# Substitutions in a minibinder against a Shewanella DUF2846 protein

The starting design is a helical minibinder of 93 residues, and its target is a DUF2846 domain-containing protein from Shewanella.

Target sequence: MKYLKLITLIAIMSLSGCAGKPFITPSTQQVIELPQADKAQIIFLNPANSISGAFLVGLYDVKGEDKTFYGMLGSKTMMVQNVEPGHHLFMSHTTLPSVATFLNADVEAGKRYYVLLRYIYGNGFQLRPIKTELEGKFNPEFSPQNPEFDSWLEKLKLVDQTEQVSVWYKDYKSNVDEAQAEAWTQWQNKDASQKSQLTLGKDDFLTPKTTRL

Starting design: MLRKVFKNEKHLDKFLEQFEIFLEMNKENIDFDKVKLDEMPEDEYKFFIDFMFAPLSKEEKERVGEFIKKNGIKTMQEMVEAIAELVKELEKE

Computed backbone of the complex, before any changes:
């Protein structure tokens, strides 16, 4: 049967009060450590407050043909990644539609940077840099001066990833790779202005505002 | 019937492939019975249609919306069950 796995999944969902293992769990400590002296600290924010924003989105760091799977974010969650300083190509992947998007980054050791996960109607979920250095046209949505920014930092739940993210990725890596390839073609067709709006620059760091964040 | 929504076989195949991946990612983190399609604000409902049926054309998405209303589908779980019936029909073709 061509669709046996899908039928089986739906049947399992219908039959049980399913107590399967989750992909993400709230962190026991809702505190983000200060940046390490030798690493850049990237905080990914998903403030989506709609029911569709409850769906999980994958986050990746792309390195040529390889990528590191950071894990997943759901509605009103955030995650912290401590990365090597320098250049990164971050990627989000939405499963339905199966769409990936890129964020270019150049980051410094000992600094904290913020990345916003935003749904753009017709384009799926995108990664957007929170920019403190204003170049060209300013978009106030992606600024620390966005009135919602402090609210996100206060209210979003920090999550930990479970082993289930690795299990999922092993099964579906080829689908993620396909979405990545399509996104790369689209990225290459962007002009410099478009790429600049999707770039987190070295000077876009922020001083932690509270003990929590 | 939901089968009639899908006129383009490529759109149908892509939707079902992506829907399987979506279920695997989300089945343990969302209670689909608690996702109330008939209680969503209009903007969230339009987002839901655009998101869940992204491989479909605009016309196909409109037919999905009509199907949901005509069949009294109120929850995401009921929508998932309608998709299950679609798959059963496809296995008979």
């Amino acid at each position: 049967m061509k669709y046996l796995k899908l039928i089986t999944l739906i049947a399992i969902m219908s039959l049980s009060g399913c107590a399967g293992k989750p992909f993400i769990t709230p962190s026991t400590q809702q505190v983000i450590e200060l940046p390490q002296a030798d690493k850049a600290q990237i905080i990914f924010l998903n403030p989506a407050n709609s029911i569709s924003g409850a769906f999980l989105v994958g986050l990746y760091d792309v390195k040529g043909e390889d990528k590191t799977f950071y894990g997943m974010l759901g509605s009103k969650t955030m995650m912290v990644q401590n990365v090597e300083p320098g250049h990164h190509l971050f990627m989000s992947h939405t499963t339905l539609p199966s769409v990936a998007t890129f964020l270019n980054a150049d980051v410094e050791a000992g600094k904290r940077y913020y990345v916003l996960l935003r749904y753009i109607y017709g384009n799926g979920f995108q990664l957007r840099p929170i920019k403190t250095e204003l170049e060209g046209k300013f978009n106030p949505e992606f600024s620390p001066q966005n009135p919602e920014f402090d609210s996100w930092l206060e209210k979003l739940k920090l999550v930990d990833q479970t082993e289930q993210v690795s299990v999922w990725y092993k099964d579906y890596k080829s689908n993620v790779d396909e979405a990545q390839a399509e996104a790369w073609t689209q990225w290459q067709n962007k002009d410099a202005s478009q790429k600049s709006q999707l770039t987190l620059g070295k000077d876009d760091f922020l001083t932690p505002k509270t003990t929590r964040l | 019937m939901l089968r009639k929504v899908f006129k383009n076989e490529k759109h149908l195949d892509k939707f079902l492939e992506q829907f399987e991946i979506f279920l695997e990612m989300n089945k343990e983190n969302i209670d689909f019975d608690k996702v109330k399609l008939d209680e969503m604000p209009e903007d969230e409902y339009k987002f839901f249609i655009d998101f869940m049926f992204a491989p479909l054309s605009k016309e196909e998405k409109e037919r999905v919306g009509e199907f949901i209303k005509k069949n009294g589908i109120k929850t995401m779980q009921e929508m998932v069950e309608a998709i299950a019936e679609l798959v059963k029909e496809l296995e008979k073709e």

The binder's first helix lies between the target's N-terminal helix and a surface formed by target Phe55, Thr95, Leu96, Trp168 and Tyr172. Its second helix reaches target Tyr119 and Tyr121, while its fourth also rests against the N-terminal helix.

All structures here are predicted, and every binding outcome is computed from them rather than measured. Each variant modifies the running best, initially the starting design.

## Q18I and E44H

Binder Gln18 hydrogen-bonds to the backbone of target Ser98, and binder Glu44 touches target Ser50. What do Q18I and E44H do to binding?

Prediction: They impair it. The variant has no reliable pose, so any explanation is tentative, but isoleucine's side chain cannot supply that hydrogen bond.

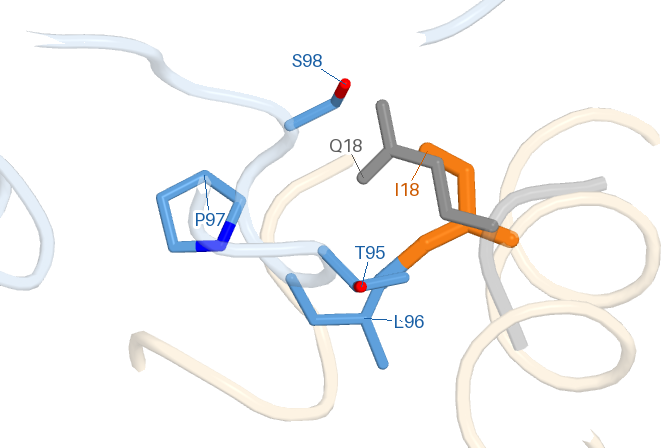
Q18I near target Leu96, Pro97 and Ser98, with the old side chain gray, the new one orange and target residues blue. The close-ups each come from a single predicted structure, whose polar contacts are dashed; a bond that most other predictions lack is treated as absent in the text.

## P55L

Binder Pro55, in a loop, grazes target Leu96. Is P55L deleterious to binding?

Prediction: No, it is highly advantageous, and the variant becomes the running best. Leucine makes no lasting target contact, but binder Asn29 gains contacts with target Pro22 and Phe23. The benefit may be indirect, from freeing a backbone that proline constrained.

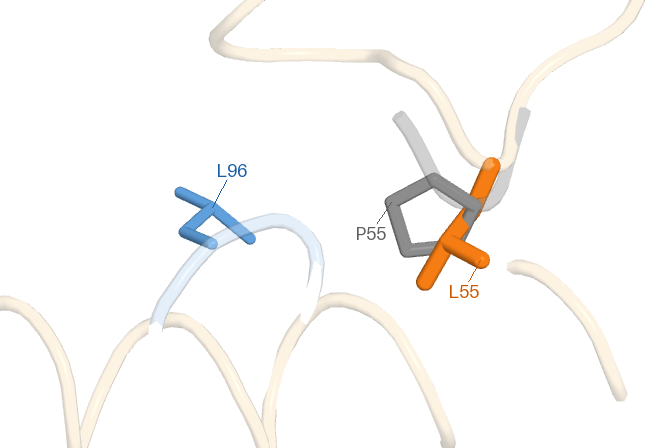
P55L beside target Leu96.

## E28L and E81S

Binder Glu28 hydrogen-bonds to the backbone of target Gly20, and binder Glu81 to target Ser14. Where does the E28L/E81S variant stand against the running best?

Prediction: Far behind. Leu28 still touches target Gly20, but both hydrogen bonds disappear, and either loss could matter.

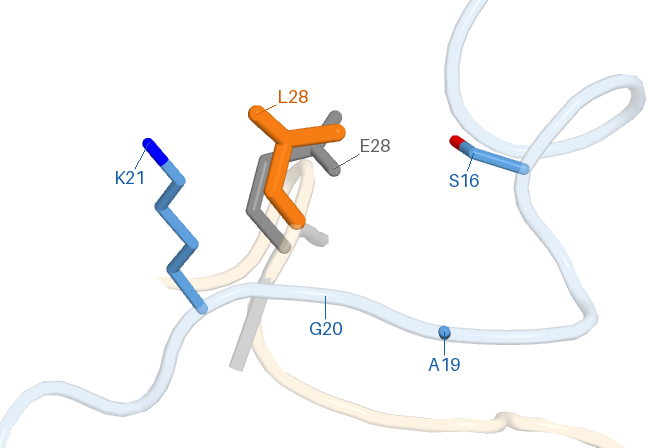
E28L near target Gly20 and Lys21, with the old binder laid onto the new pose.

## D50F and Q77I

Binder Asp50 hydrogen-bonds to target Tyr121, while binder Gln77 brushes target Met13 and Ser14. Are D50F and Q77I affinity-enhancing, affinity-reducing or neutral?

Prediction: Strongly affinity-reducing, with no trustworthy pose. Greasy side chains may suit these polar positions poorly.

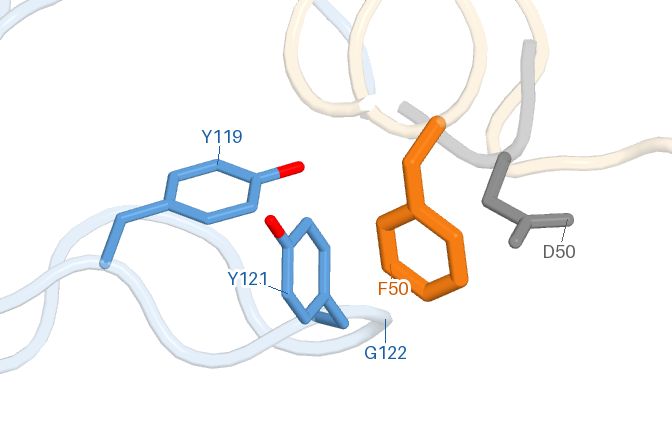
D50F near target Tyr119, Tyr121 and Gly122.

## L16I and K61R

Binder Leu16 rests against target Tyr3 and Leu6; binder Lys61 has no stable target contact. How do L16I and K61R affect binding?

Prediction: They leave it essentially unchanged and are not kept. Ile16 loses target Leu6, and Arg61 hydrogen-bonds to target Tyr121 as binder Asp50 stops doing so. Gains and losses may cancel.

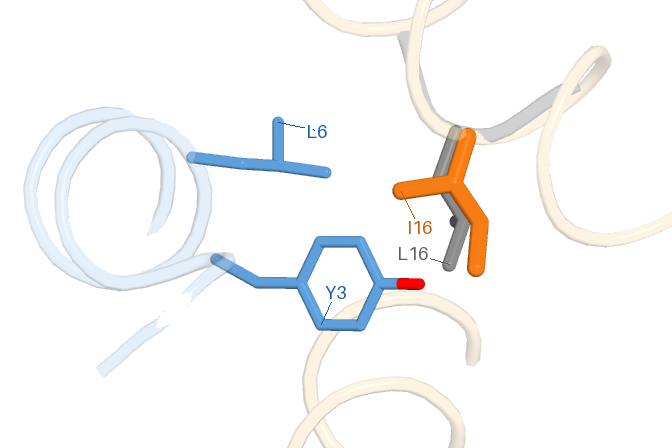
L16I beside target Tyr3 and Leu6.

## F19M and L23R

Binder Phe19 touches target Leu6, and binder Leu23 nestles against target Leu9, Ile10 and Met13. Are F19M and L23R deleterious?

Prediction: Yes, severely, and the placement becomes uncertain. Arginine's charge against a hydrophobic helix face is a plausible cause, though F19M may contribute.

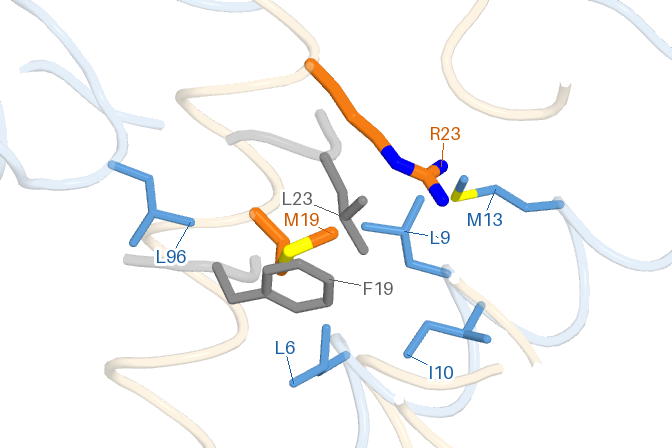
L23R and F19M near target Leu6, Leu9, Ile10 and Met13, with the variant laid onto the earlier pose.

## I21R and L90I

Binder Ile21 sits among target Thr95, Trp168, Tyr172 and Asn175; binder Leu90 skims target Tyr3. Where does the I21R/L90I variant stand?

Prediction: Far behind the running best. Arg21 loses target Trp168, and binder Glu17 and Glu20 lose their hydrogen bonds to target Asn175 and Tyr172. Ile90 has no persistent contact. The partly aromatic pocket may accommodate a charge poorly.

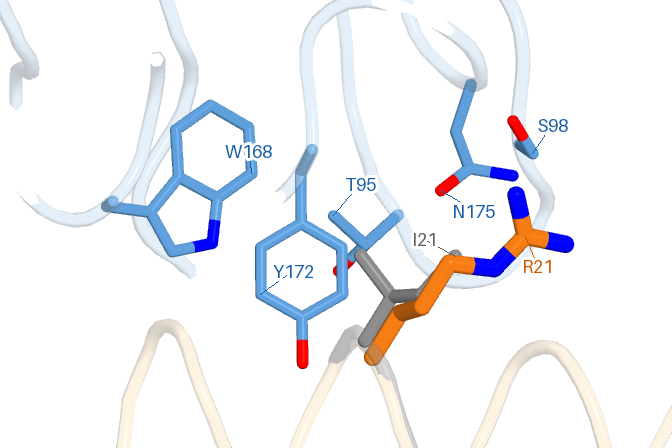
I21R among target Thr95, Trp168, Tyr172 and Asn175.

## I21M and F51I

Binder Ile21 occupies that same pocket, and binder Phe51 lies against target Phe55 and Tyr119. How would you categorise I21M with F51I?

Prediction: Affinity-enhancing, and both substitutions join the running best. Met21 keeps the old contacts, reaches target His93 and adds a backbone hydrogen bond with target Trp168. Binder Ile51 retains only target Tyr119. Flexible methionine may fill the pocket better, although its effect is not isolated.

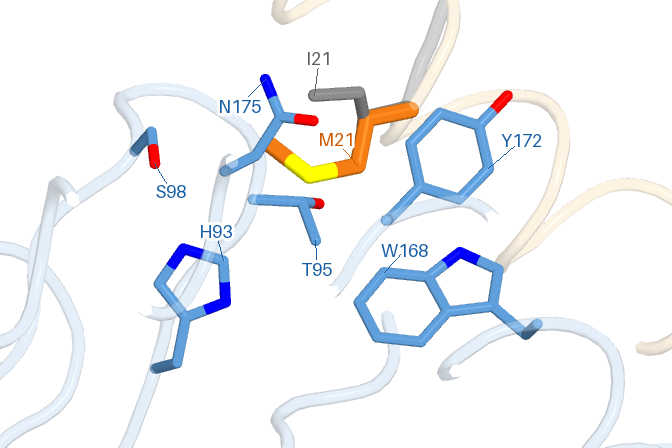
I21M among target His93, Thr95, Trp168 and Tyr172.

## F22S and K27E

Binder Phe22 meets target Phe55 and Leu96, and binder Lys27 lies along target Leu9 and Met13. What do F22S and K27E do to binding?

Prediction: They greatly impair it. Ser22 hydrogen-bonds to target Thr95 but loses target Phe55, while Glu27 keeps lysine's contacts. The missing aromatic ring is the likelier cause.

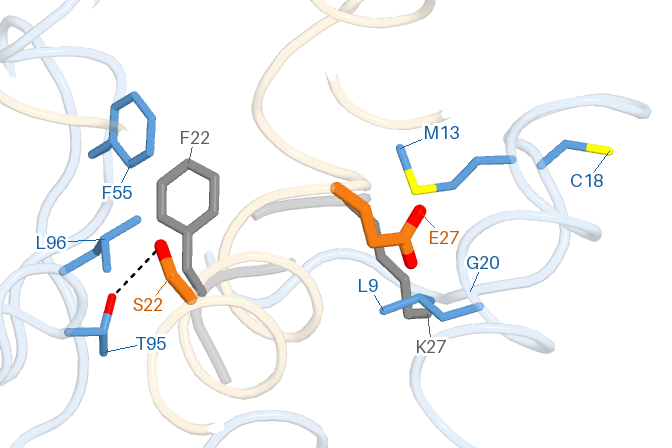
F22S and K27E near target Leu9, Met13, Phe55 and Leu96.

## Q18E and K92A

Binder Gln18 touches target Pro97 and bonds to the backbone of target Ser98; binder Lys92 makes no regular contact. Are Q18E and K92A deleterious?

Prediction: No, they are neutral, and the running best stays. Glu18 preserves glutamine's contacts, probably thanks to its similar shape, and Ala92 also stays off the target.

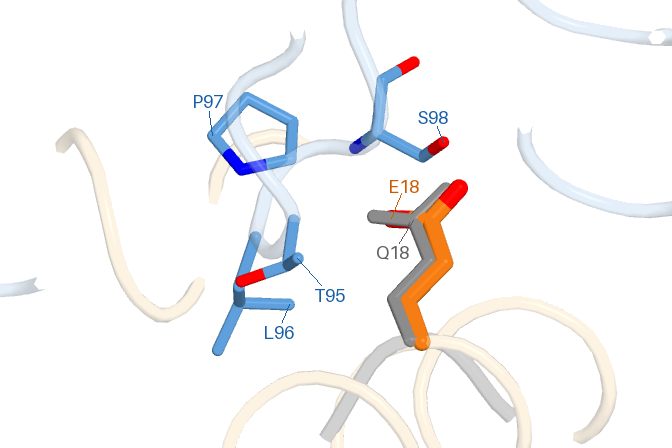
Q18E beside target Pro97 and Ser98.

## F22S

Binder Phe22, against target Phe55 and Leu96, now changes alone. Where does the F22S variant stand?

Prediction: Far behind the running best. The pose shifts, and Ser22 again trades target Phe55 for a hydrogen bond to target Thr95. This substitution suffices for a large predicted loss, suggesting that the ring anchors the helix.

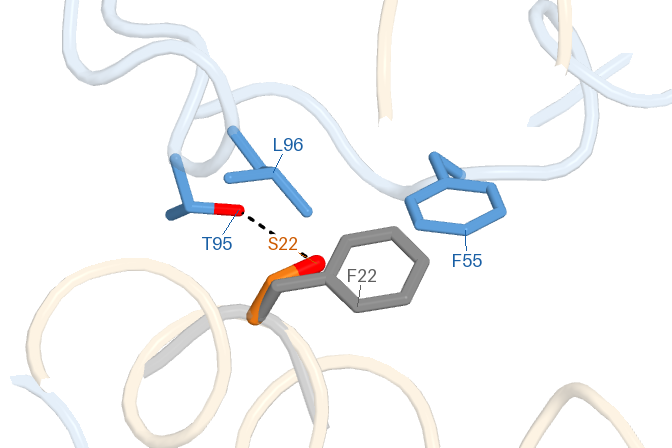
F22S beside target Phe55, Thr95 and Leu96.

## Q18E

Binder Gln18, beside target Pro97 and Ser98, also changes alone. Which affinity category fits Q18E?

Prediction: Affinity-neutral, and it is not kept. The hydrogen bond to target Ser98 survives. Both side chains can accept such a bond, which seems to matter more than charge.

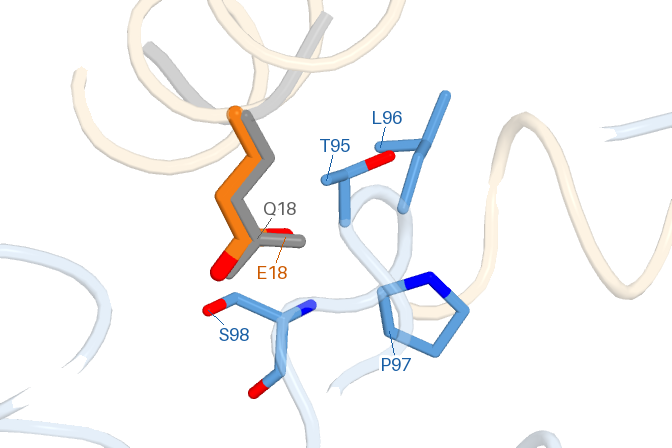
Q18E near target Leu96, Pro97 and Ser98.

## K61Y

Binder Lys61, in the third helix, now just reaches target Tyr121. How does K61Y affect binding?

Prediction: It impairs binding. Tyr61 finds no consistent partner, and binder Met52 loses target Leu96. The contacts offer no clear explanation.

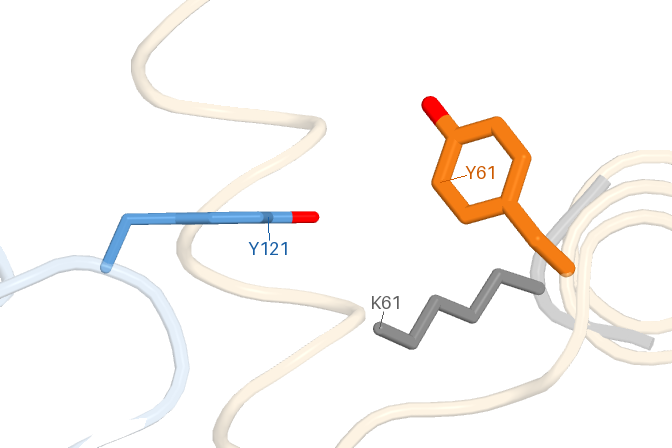
K61Y near target Tyr121.

## F22Y and E24L

Binder Phe22 contacts target Phe55 and Leu96, and binder Glu24 contacts target Leu9 and Tyr172. Are F22Y and E24L deleterious?

Prediction: Yes, strongly. Both new residues keep those partners, so their contacts do not explain the drop. Burying tyrosine's hydroxyl or removing glutamate's charge could be costly.

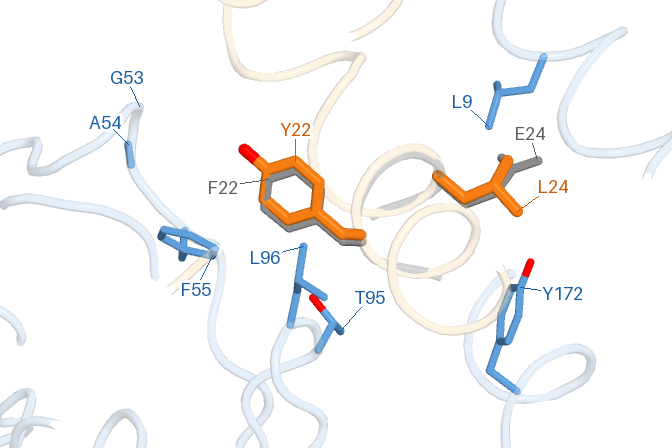
E24L and F22Y near target Leu9, Phe55, Leu96 and Tyr172.

## E28S and F47E

Binder Glu28 touches target Cys18, Gly20 and Lys21, bonding to the Gly20 backbone. Binder Phe47 leans on target Ser52 and Tyr119. Where does the E28S/F47E variant stand?

Prediction: Ahead, and it becomes the running best. Ser28 hydrogen-bonds to the backbone of target Lys21, while Glu47 bonds to target Ser52 and touches target Tyr121. Binder Asp50 regains its bond to that tyrosine. Polar partners seem to suit both sites, though neither substitution earns credit alone.

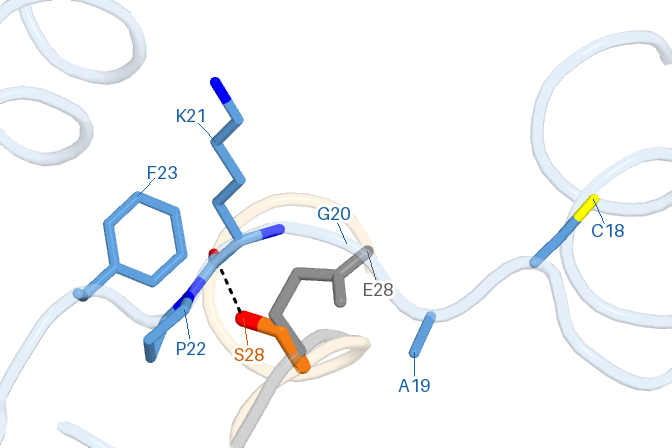
E28S beside target Cys18, Gly20 and Lys21.

## E20A and S28F

Binder Glu20 forms a salt bridge with target Lys5 and a hydrogen bond with target Tyr172. Binder Ser28 bonds to the backbone of target Lys21. How would you categorise E20A with S28F?

Prediction: Affinity-reducing. Ala20 touches only target Leu6, and Phe28 only target Gly20. The lost polar interactions probably account for the decline.

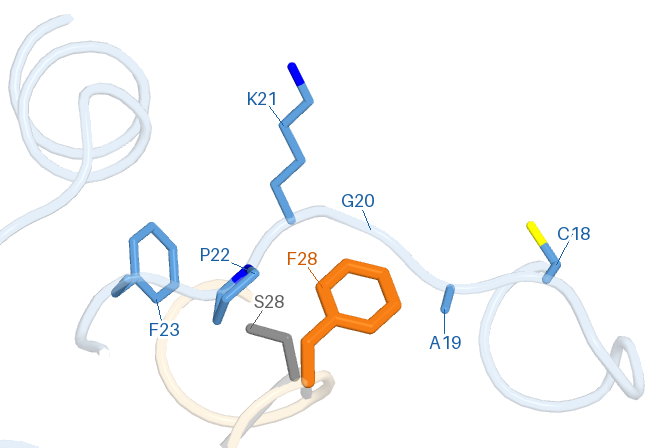
S28F beside target Gly20, Lys21 and Pro22.

## M21L and E24W

Binder Met21 fills the pocket by target His93 and Trp168, and binder Glu24 touches target Leu9 and Tyr172. What do M21L and E24W do to binding?

Prediction: They impair it severely. Trp24 adds a hydrogen bond to target Tyr172, but Leu21 loses target His93 and Trp168. Branched leucine may fit less deeply, or tryptophan's bulk may interfere.

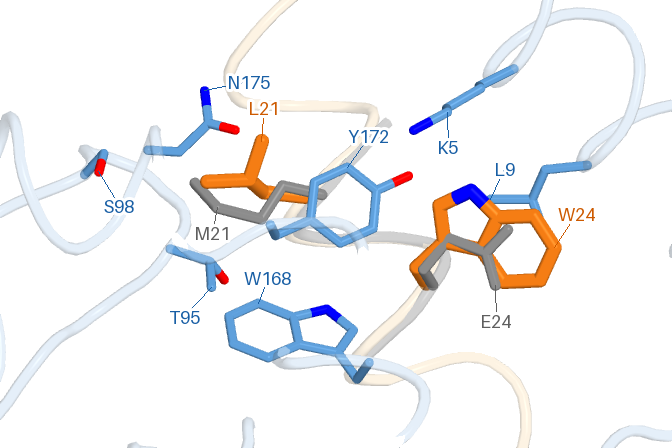
M21L and E24W near target Leu9, Thr95, Trp168 and Tyr172.

## The final design

The overall best carries I21M, E28S, F47E, F51I and P55L. Its interface is confidently modelled, and it is predicted to bind far better than the start.

Final design: MLRKVFKNEKHLDKFLEQFEMFLEMNKSNIDFDKVKLDEMPEDEYKEFIDIMFALLSKEEKERVGEFIKKNGIKTMQEMVEAIAELVKELEKE

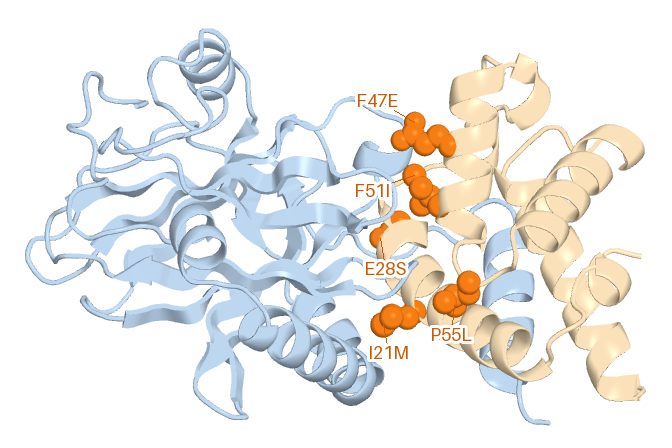
The final complex, with the target pale blue, the binder pale orange and side chains that differ from the start as orange spheres.

## What this target wants

The predictions favor a hydrophobic core on the binder's first helix: Met21 reaching target His93 and Trp168, Phe22 against target Phe55 and Leu96, and Leu23 against the target's N-terminal helix. Around it they favor polar binder residues, with glutamine or glutamate at 18 for target Ser98, Glu20 for target Lys5 and Tyr172, Ser28 for the target backbone, and Glu47 and Asp50 for target Ser52 and Tyr121. Away from direct contact, leucine is strongly preferred to proline at binder position 55.

The clearest things to avoid in the binder are serine at 22 and tyrosine at 61, each tested alone. Paired substitutions argue more tentatively against arginine at 21 or 23, leucine at 21, tyrosine at 22, and bulky hydrophobic residues at 18, 24, 28 or 50.